# Side-chain swaps in a minibinder for a bacterial HIT domain-containing protein

The target is a bacterial HIT domain-containing protein.

Target sequence: MSETGCVFCAVVAALEEADTCPAGDAGHVLRKVQDLPASVAILAPDEYYRGYTLVVSKTHATELYELPDRESAQYFNDMLRVARAIAAAFRPRKMNYEVLGNTVAHLHWHLFPRYDSDPNPKRPTCETNHMPRLPEPQEYAETVAAIRRYLA

Starting binder sequence: LERLLRIMKETLKKVGYEAEVLGVDVEVEKREANVKLIGRKNGEEVPMLAMFELSEDGRTLDLMVKTDDFQIAAVIERDEKGNVRMRLAEYAIV

In silico complex, binder last:
Amino acid sequence: MSETGCVFCAVVAALEEADTCPAGDAGHVLRKVQDLPASVAILAPDEYYRGYTLVVSKTHATELYELPDRESAQYFNDMLRVARAIAAAFRPRKMNYEVLGNTVAHLHWHLFPRYDSDPNPKRPTCETNHMPRLPEPQEYAETVAAIRRYLA
Amino acid sequence: LERLLRIMKETLKKVGYEAEVLGVDVEVEKREANVKLIGRKNGEEVPMLAMFELSEDGRTLDLMVKTDDFQIAAVIERDEKGNVRMRLAEYAIV
């Protein structure tokens, strides 16, 4: 824990000993995909891009270059392991990898699997303007399990 | 229309915003509506665009509220007995 008031610091702490944690007061439950050496992988709430997963740094850092070299290398490798598992589980046409943090600065990768069925598969995800997809709890659990199968 | 606006306002209130509607655009053939609004929280005013999509059978309403910084997604479903459930998530888009 490194920053009071940071939502991702709170999520990382909560998922240290649990597989799920609340996402605020709105009733959504965040689900851990995997605990990794430098990060925690969490299934995204909006599953329009099936398998969309966040890889959240365990350290409260706001720029990738602020991580010590060993930790930044581990964090990148953590992300690669998760991306590989998503690709194996869902066979997307392409993975998209984004680190932005303009709203929540705590480092987190967005891993978006892209499919032929996407309305504009060649455009960045921010330009597709899709409606949300919030599956039932059982589907979230199945998605987590599918990804975890490929995380040795 | 009134029901859609009520749903939008209730959804925004769950995440702390009071809504002021600025404009509504309805596309009946597509079962879509867009609402321009100002969300107010703790003295801050946030421009928002709420987008609705109703399923073909009329039982599922998808709502997405976008701002410059985050999104609020909701799915409102009614079963055959008339029971209503809502799933809601708020998340940063960048």

All structures and binding effects here are computed predictions, and experiments might show otherwise.

## Arg85Glu and Leu88Phe

On strand 6 of the starting binder, our first parent, Arg85 forms a salt bridge with target Glu136, and Leu88 rests against target Ala26. Upon these swaps, the complex is predicted to form far less readily. No reliable binding geometry emerges. Glu85 may repel the target's glutamate, although its effect cannot be separated from that of Phe88.

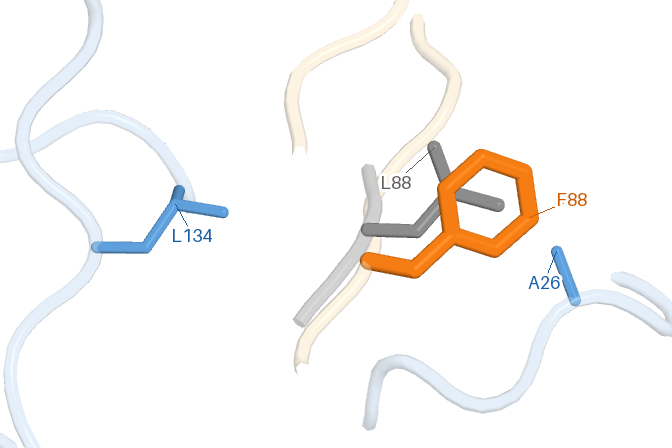
Leu88Phe near target Ala26 and Leu134, with the old side chain gray, the new one orange and target residues blue. Throughout, dashed lines are the polar contacts of just the one model drawn; the text goes by what most predictions agree on, which may be fewer bonds.

## Ala73Val, Arg85Lys and Val94Leu

Binder Ala73, on strand 5, lies against target Pro132 and Leu134. Arg85 pairs with target Glu136, while loop residue Val94 grazes the region around target Thr103. Predicted binding after these swaps: greatly reduced. The mutant cannot be placed with confidence. Although all three swaps are conservative, branched Val73 might crowd a site that suits alanine.

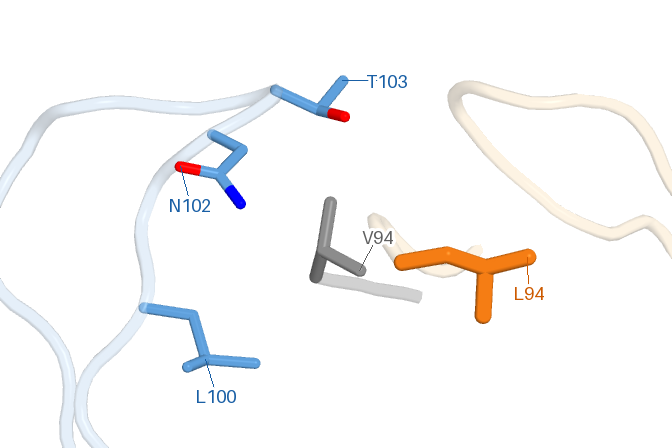
Val94Leu, overlaid on the parent's pose, near target Leu100, Asn102 and Thr103.

## Met64Glu, Asp69Glu and Glu77Tyr

Binder Met64, on strand 4, contacts target Met131 and Pro132. Loop residue Asp69 brushes target Thr103, and Glu77, on strand 5, sits near target Glu136. Relative to the parent, this mutant is expected to bind far worse. Its placement is uncertain. One possible cost is stripping water from charged Glu64 beside a nonpolar surface.

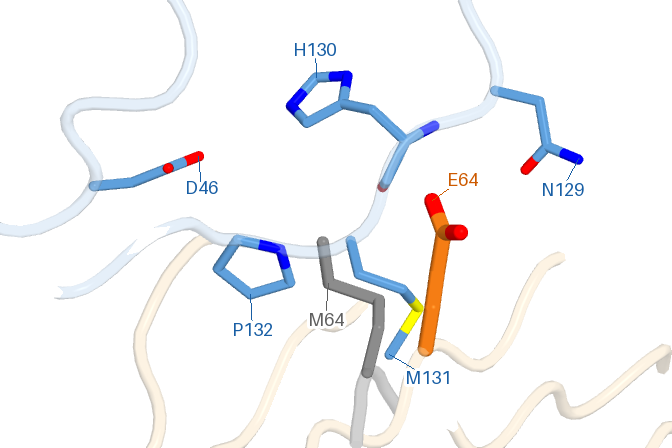
Met64Glu near target His130, Met131 and Pro132.

## Ala89Ser, Tyr91Lys and Val94Phe

On binder strand 6, Ala89 touches target His28 and Pro45, while Tyr91 lies against target Pro45 and Asp46, hydrogen-bonding to the latter. Val94 skims the target around Thr103. Applied together, these swaps are predicted to be highly detrimental to binding. No convincing complex results. Losing the tyrosine's ring and hydroxyl is a plausible cause, though any of the swaps could contribute.

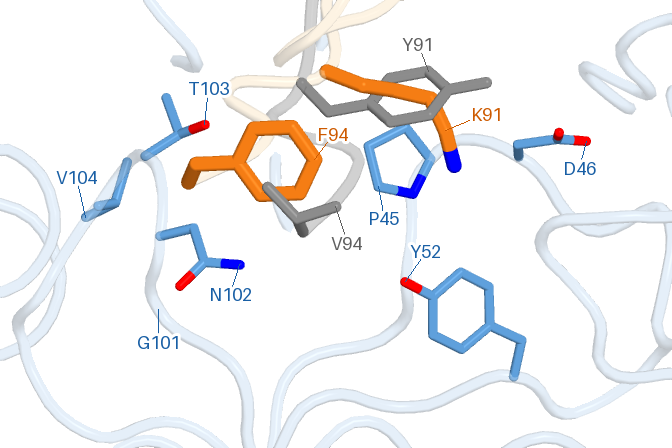
Val94Phe and Tyr91Lys, overlaid on the parent's pose, near target Pro45, Asp46, Asn102 and Thr103.

## Arg87Ser

Binder Arg87, on strand 6, leans on target Leu134, hydrogen-bonds to its backbone and forms a salt bridge with target Glu136. Upon this swap alone, the modelled complex forms much less readily. No dependable pose remains. Serine is short and neutral, so it presumably replaces neither arginine's reach nor its charge.

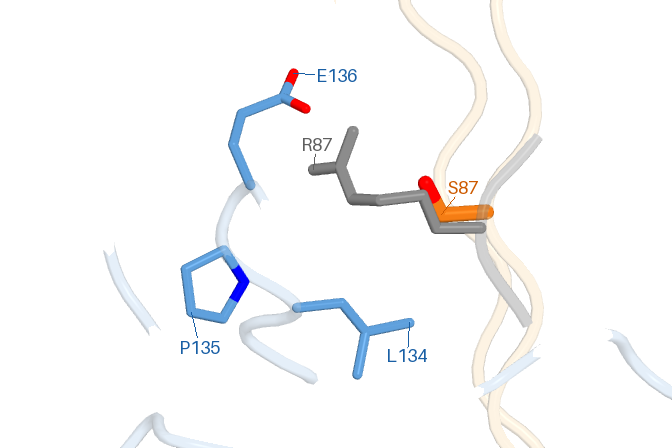
Arg87Ser, overlaid on the parent's pose, near target Leu134, Pro135 and Glu136.

## Phe52Leu, Glu53Lys and Arg87Tyr

On binder strand 3, Phe52 grazes target Met131 and Glu53 rests against it. Arg87 holds target Leu134 and Glu136. Computed binding after these swaps: sharply reduced. The new contacts cannot be assigned reliably. Removing Arg87 is the leading suspect, given the result with serine.

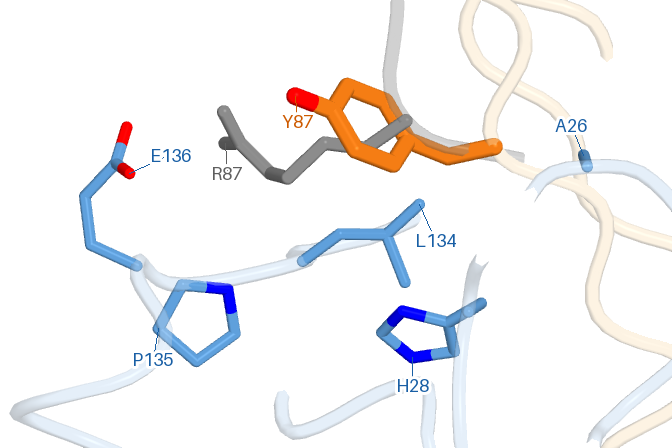
Arg87Tyr near target Leu134, Pro135 and Glu136.

## Glu77Lys

Binder Glu77 lies close to another acidic side chain, target Glu136. Relative to the parent, the lysine mutant is predicted to bind better. Lys77 forms a salt bridge with that glutamate, and binder Arg87 gains a hydrogen bond to the backbone of target Pro135. Turning repulsion into attraction likely explains the gain. This mutant becomes the parent.

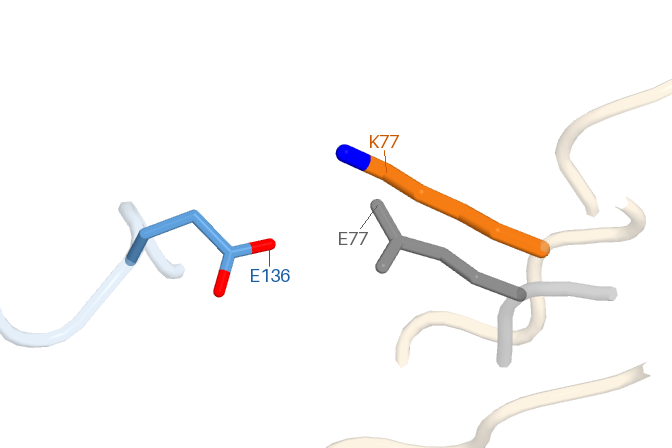
Glu77Lys near target Glu136.

## Asp62Trp and Ala89Phe

In this parent, Asp62 on strand 4 contacts target Met131, and Ala89 meets target His28 and Leu134. Applied to this binder, the swaps are predicted to harm binding severely. The mutant finds no well-defined position on the target. Either aromatic ring may be too large for the space it inherits.

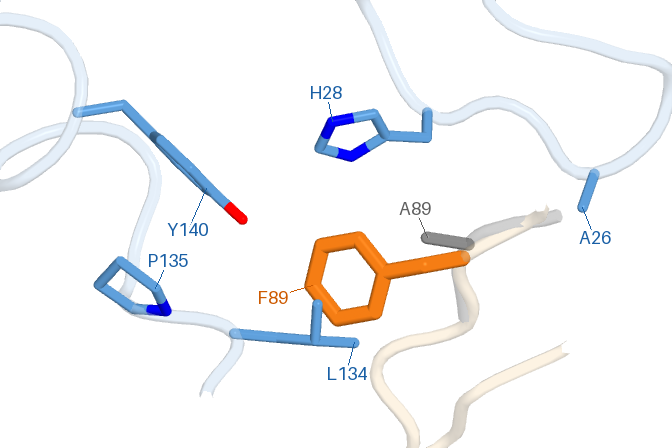
Ala89Phe, overlaid on the parent's pose, near target Ala26, His28 and Leu134.

## Phe70Lys and Gln71Met

Neither Phe70 nor Gln71, on binder strand 5, touches the target consistently. Upon these swaps, the complex is expected to form more readily. Met71 settles against target Pro132, while Lys70 makes no lasting contact. Elsewhere, binder Lys41 gains a salt bridge with target Asp25, and binder Glu90 a hydrogen bond to that residue's backbone. Met51 picks up target Met131, while Val94 leaves target His110. Methionine's nonpolar fit to proline may help, but neither swap is tested alone. Both pass into the new parent.

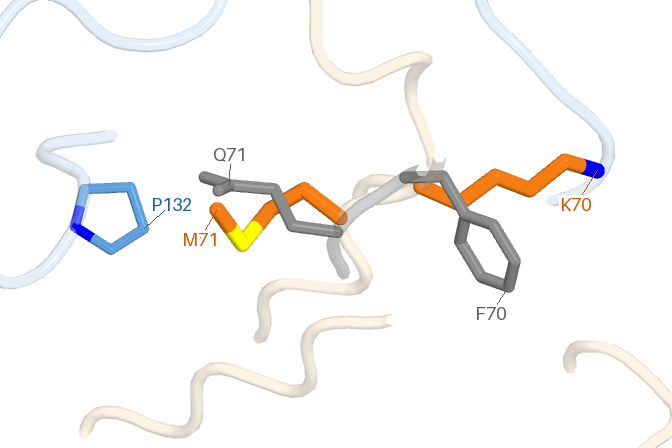
Gln71Met and Phe70Lys, shown with target Pro132.

## Met51Leu

Binder Met51, on strand 3, rests against target Met131. Predicted binding after the swap: essentially unchanged. Leucine keeps the contact, suggesting that a similarly sized hydrophobic side chain serves equally well. The parent retains methionine.

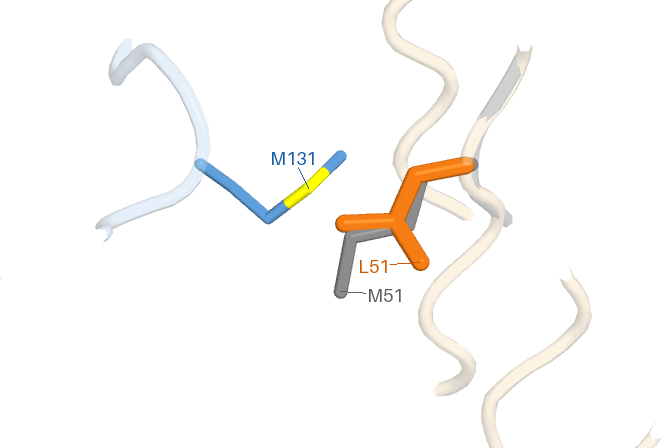
Met51Leu near target Met131.

## Glu27Asp, Phe52Leu and Met64Gly

Binder Glu27, on strand 1, and Phe52 have no persistent target contacts, whereas Met64 touches target Met131 and Pro132. Relative to the parent, this mutant is predicted to bind better. Asp27 still lacks a steady partner, Leu52 grazes target Met131, and Gly64 only skims methionine's former partners. Binder Met51 gains target His130, but the Lys41 salt bridge and Glu53's contact with target Met131 disappear. These contacts do not readily explain the gain. All three swaps are carried forward.

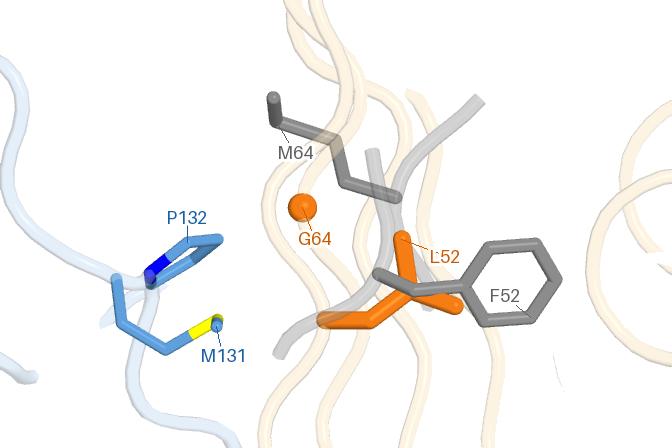
Met64Gly and Phe52Leu near target Met131 and Pro132.

## Leu52Ser, Asp62Asn and Leu88Lys

Binder Leu52 brushes target Met131, Asp62 meets it more fully, and Leu88 contacts target Ala26. Applied together, these swaps are predicted to be strongly detrimental to binding. Each new residue touches its partner only lightly. Binder Met51 loses target His130 and Ala89 loses target Leu134, although Glu53 regains target Met131. Replacing leucines with polar residues may loosen packing across the sheet.

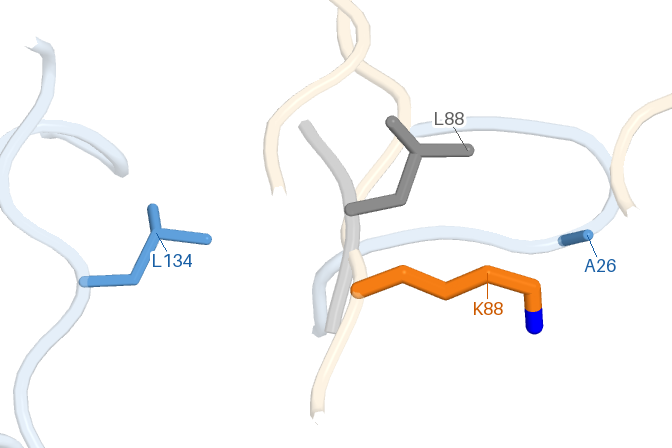
Leu88Lys near target Ala26 and Leu134.

## Met51Val, Asp69Ser and Ala74Trp

Binder Met51 spans target His130 and Met131, Asp69 now rests on target Thr103, and Ala74, on strand 5, grazes target Leu134. Upon these swaps, the modelled complex forms far less readily. No trustworthy arrangement emerges. Shorter side chains at 51 and 69 might forfeit contacts, or tryptophan might disturb its strand.

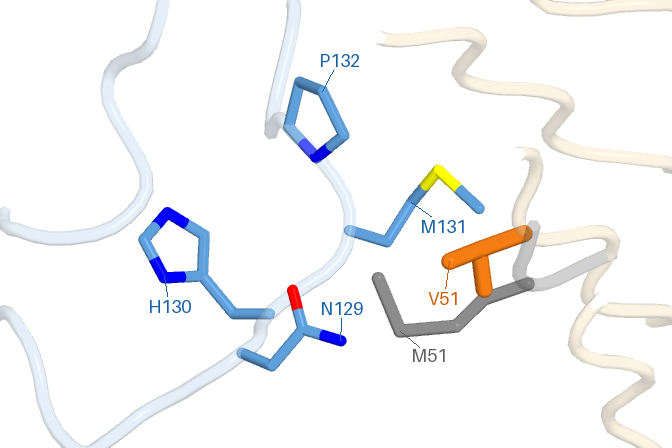
Met51Val near target His130, Met131 and Pro132.

## Lys66Tyr

Binder Lys66, on strand 4, makes glancing contact with target Cys126, Thr128 and Asn129. Expected binding after the swap: about the same. Tyrosine lies against target Asn129 and His130 and hydrogen-bonds to the latter's backbone. These additions may merely offset lost interactions with water. The parent keeps lysine.

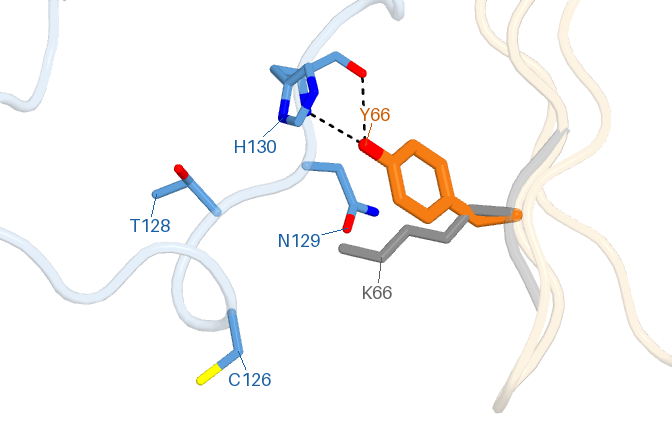
Lys66Tyr near target Cys126, Thr128, Asn129 and His130.

## Ala74Leu and Val75Met

On binder strand 5, Ala74 skims target Leu134 and Val75 sits against it. Relative to the parent, this mutant is predicted to bind worse. Leu74 has no consistent contact, and Met75 only brushes target Glu136. Binder Glu90 gains target Ala26, but Lys77 loses its salt bridge, Ala73 loses target Pro132 and Ala89 loses target Leu134. The added bulk may displace this target loop.

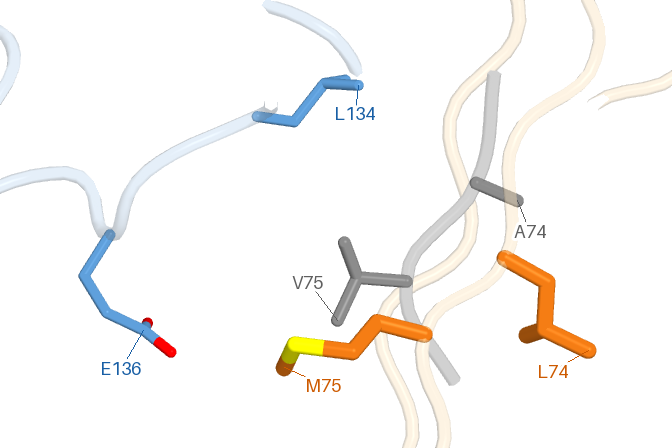
Val75Met and Ala74Leu near target Leu134 and Glu136.

## Asp62Glu, Asp69Phe and Tyr91Arg

Binder Asp62 contacts target Met131, Asp69 meets target Thr103, and Tyr91 engages target Pro45 and Asp46. Applied to this binder, the swaps are predicted to be very damaging to binding. The resulting geometry is unreliable. As with lysine earlier, a positive charge near target Asp46 may be a poor substitute for tyrosine, though accompanying swaps cloud both cases.

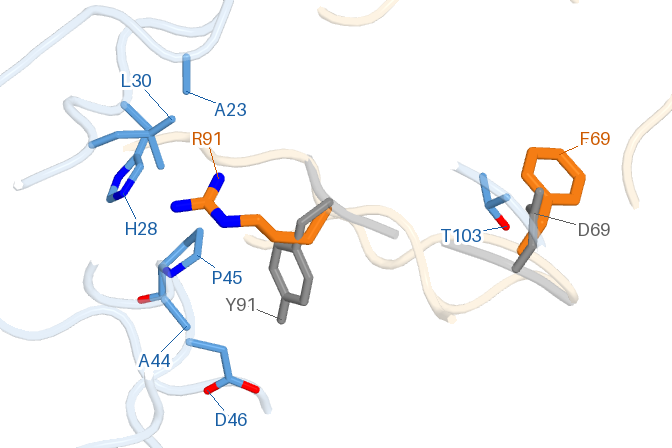
Tyr91Arg and Asp69Phe, overlaid on the parent's pose, near target Pro45, Asp46 and Thr103.

## Met51Leu, Arg87Tyr and Leu88Phe

Binder Met51 touches target His130 and Met131, Arg87 grips target Leu134 through Glu136, and Leu88 meets target Ala26. Upon these swaps, the complex is predicted to form much less readily. Leu51 keeps only target Met131, and Phe88 makes just faint contacts. Tyr87 hydrogen-bonds to target Glu136 and touches target Pro137, but lacks arginine's salt bridge and backbone bonds, probably a major cost.

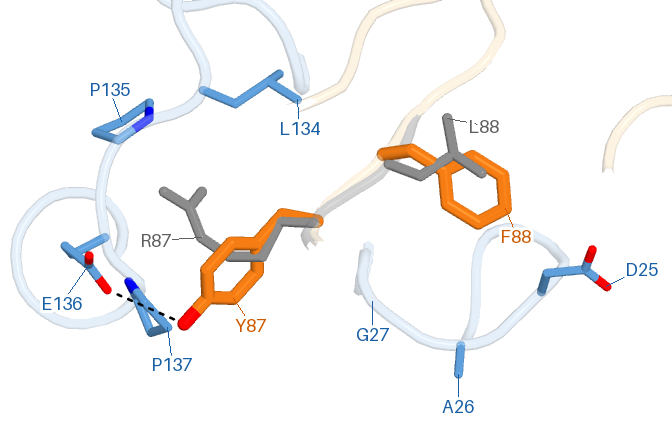
Arg87Tyr and Leu88Phe near target Ala26, Leu134, Glu136 and Pro137.

## Leu88Ile

Binder Leu88 lies against target Ala26. Computed binding after the swap: effectively unchanged. Isoleucine preserves the contact, presumably because it matches leucine in size and nonpolar character. The parent keeps leucine.

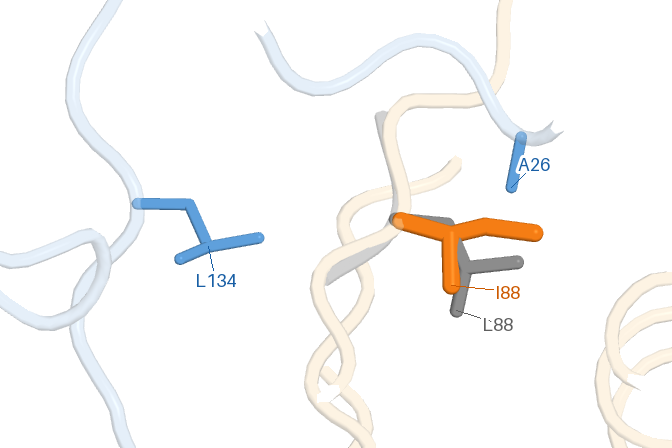
Leu88Ile near target Ala26 and Leu134.

## Glu27Asp, Phe52Leu, Met64Gly, Phe70Lys, Gln71Met and Glu77Lys together

The highest-ranked design carries these six swaps and is predicted to bind far better than the start, with a confidently modelled interface.

Final binder sequence: LERLLRIMKETLKKVGYEAEVLGVDVDVEKREANVKLIGRKNGEEVPMLAMLELSEDGRTLDLGVKTDDKMIAAVIKRDEKGNVRMRLAEYAIV

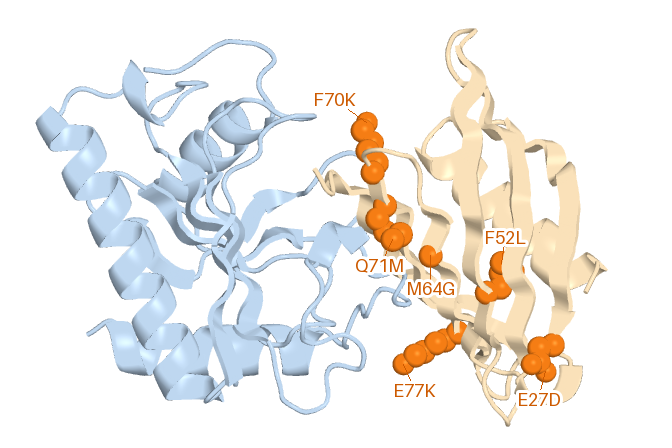
The final complex, with the target pale blue, the binder pale orange and side chains that differ from the start as orange spheres.

The predictions favor positive charge facing target Glu136: lysine at binder position 77, and arginine at 87, where it also bonds to the target's backbone. Single swaps support both choices. Along target His130 to Leu134, they favor nonpolar side chains: methionine or leucine at binder position 51, methionine at 71, and compact Ala73 and Val75. Asp62 adds contact with target Met131.

Elsewhere, the favored binder offers leucine or isoleucine at 88 to target Ala26, a small Ala89 to target His28 and Leu134, and Tyr91 to target Pro45 and Asp46. Binder Asp69, Ala92 and Val94 gather around target Thr103, with Val94 hydrogen-bonding through its backbone.

The predictions argue most clearly against removing Arg87 or placing an acid near target Glu136. Less certainly, because the swaps come in groups, they disfavor extra bulk at binder positions 73 to 75 and 89, and a basic residue in place of Tyr91.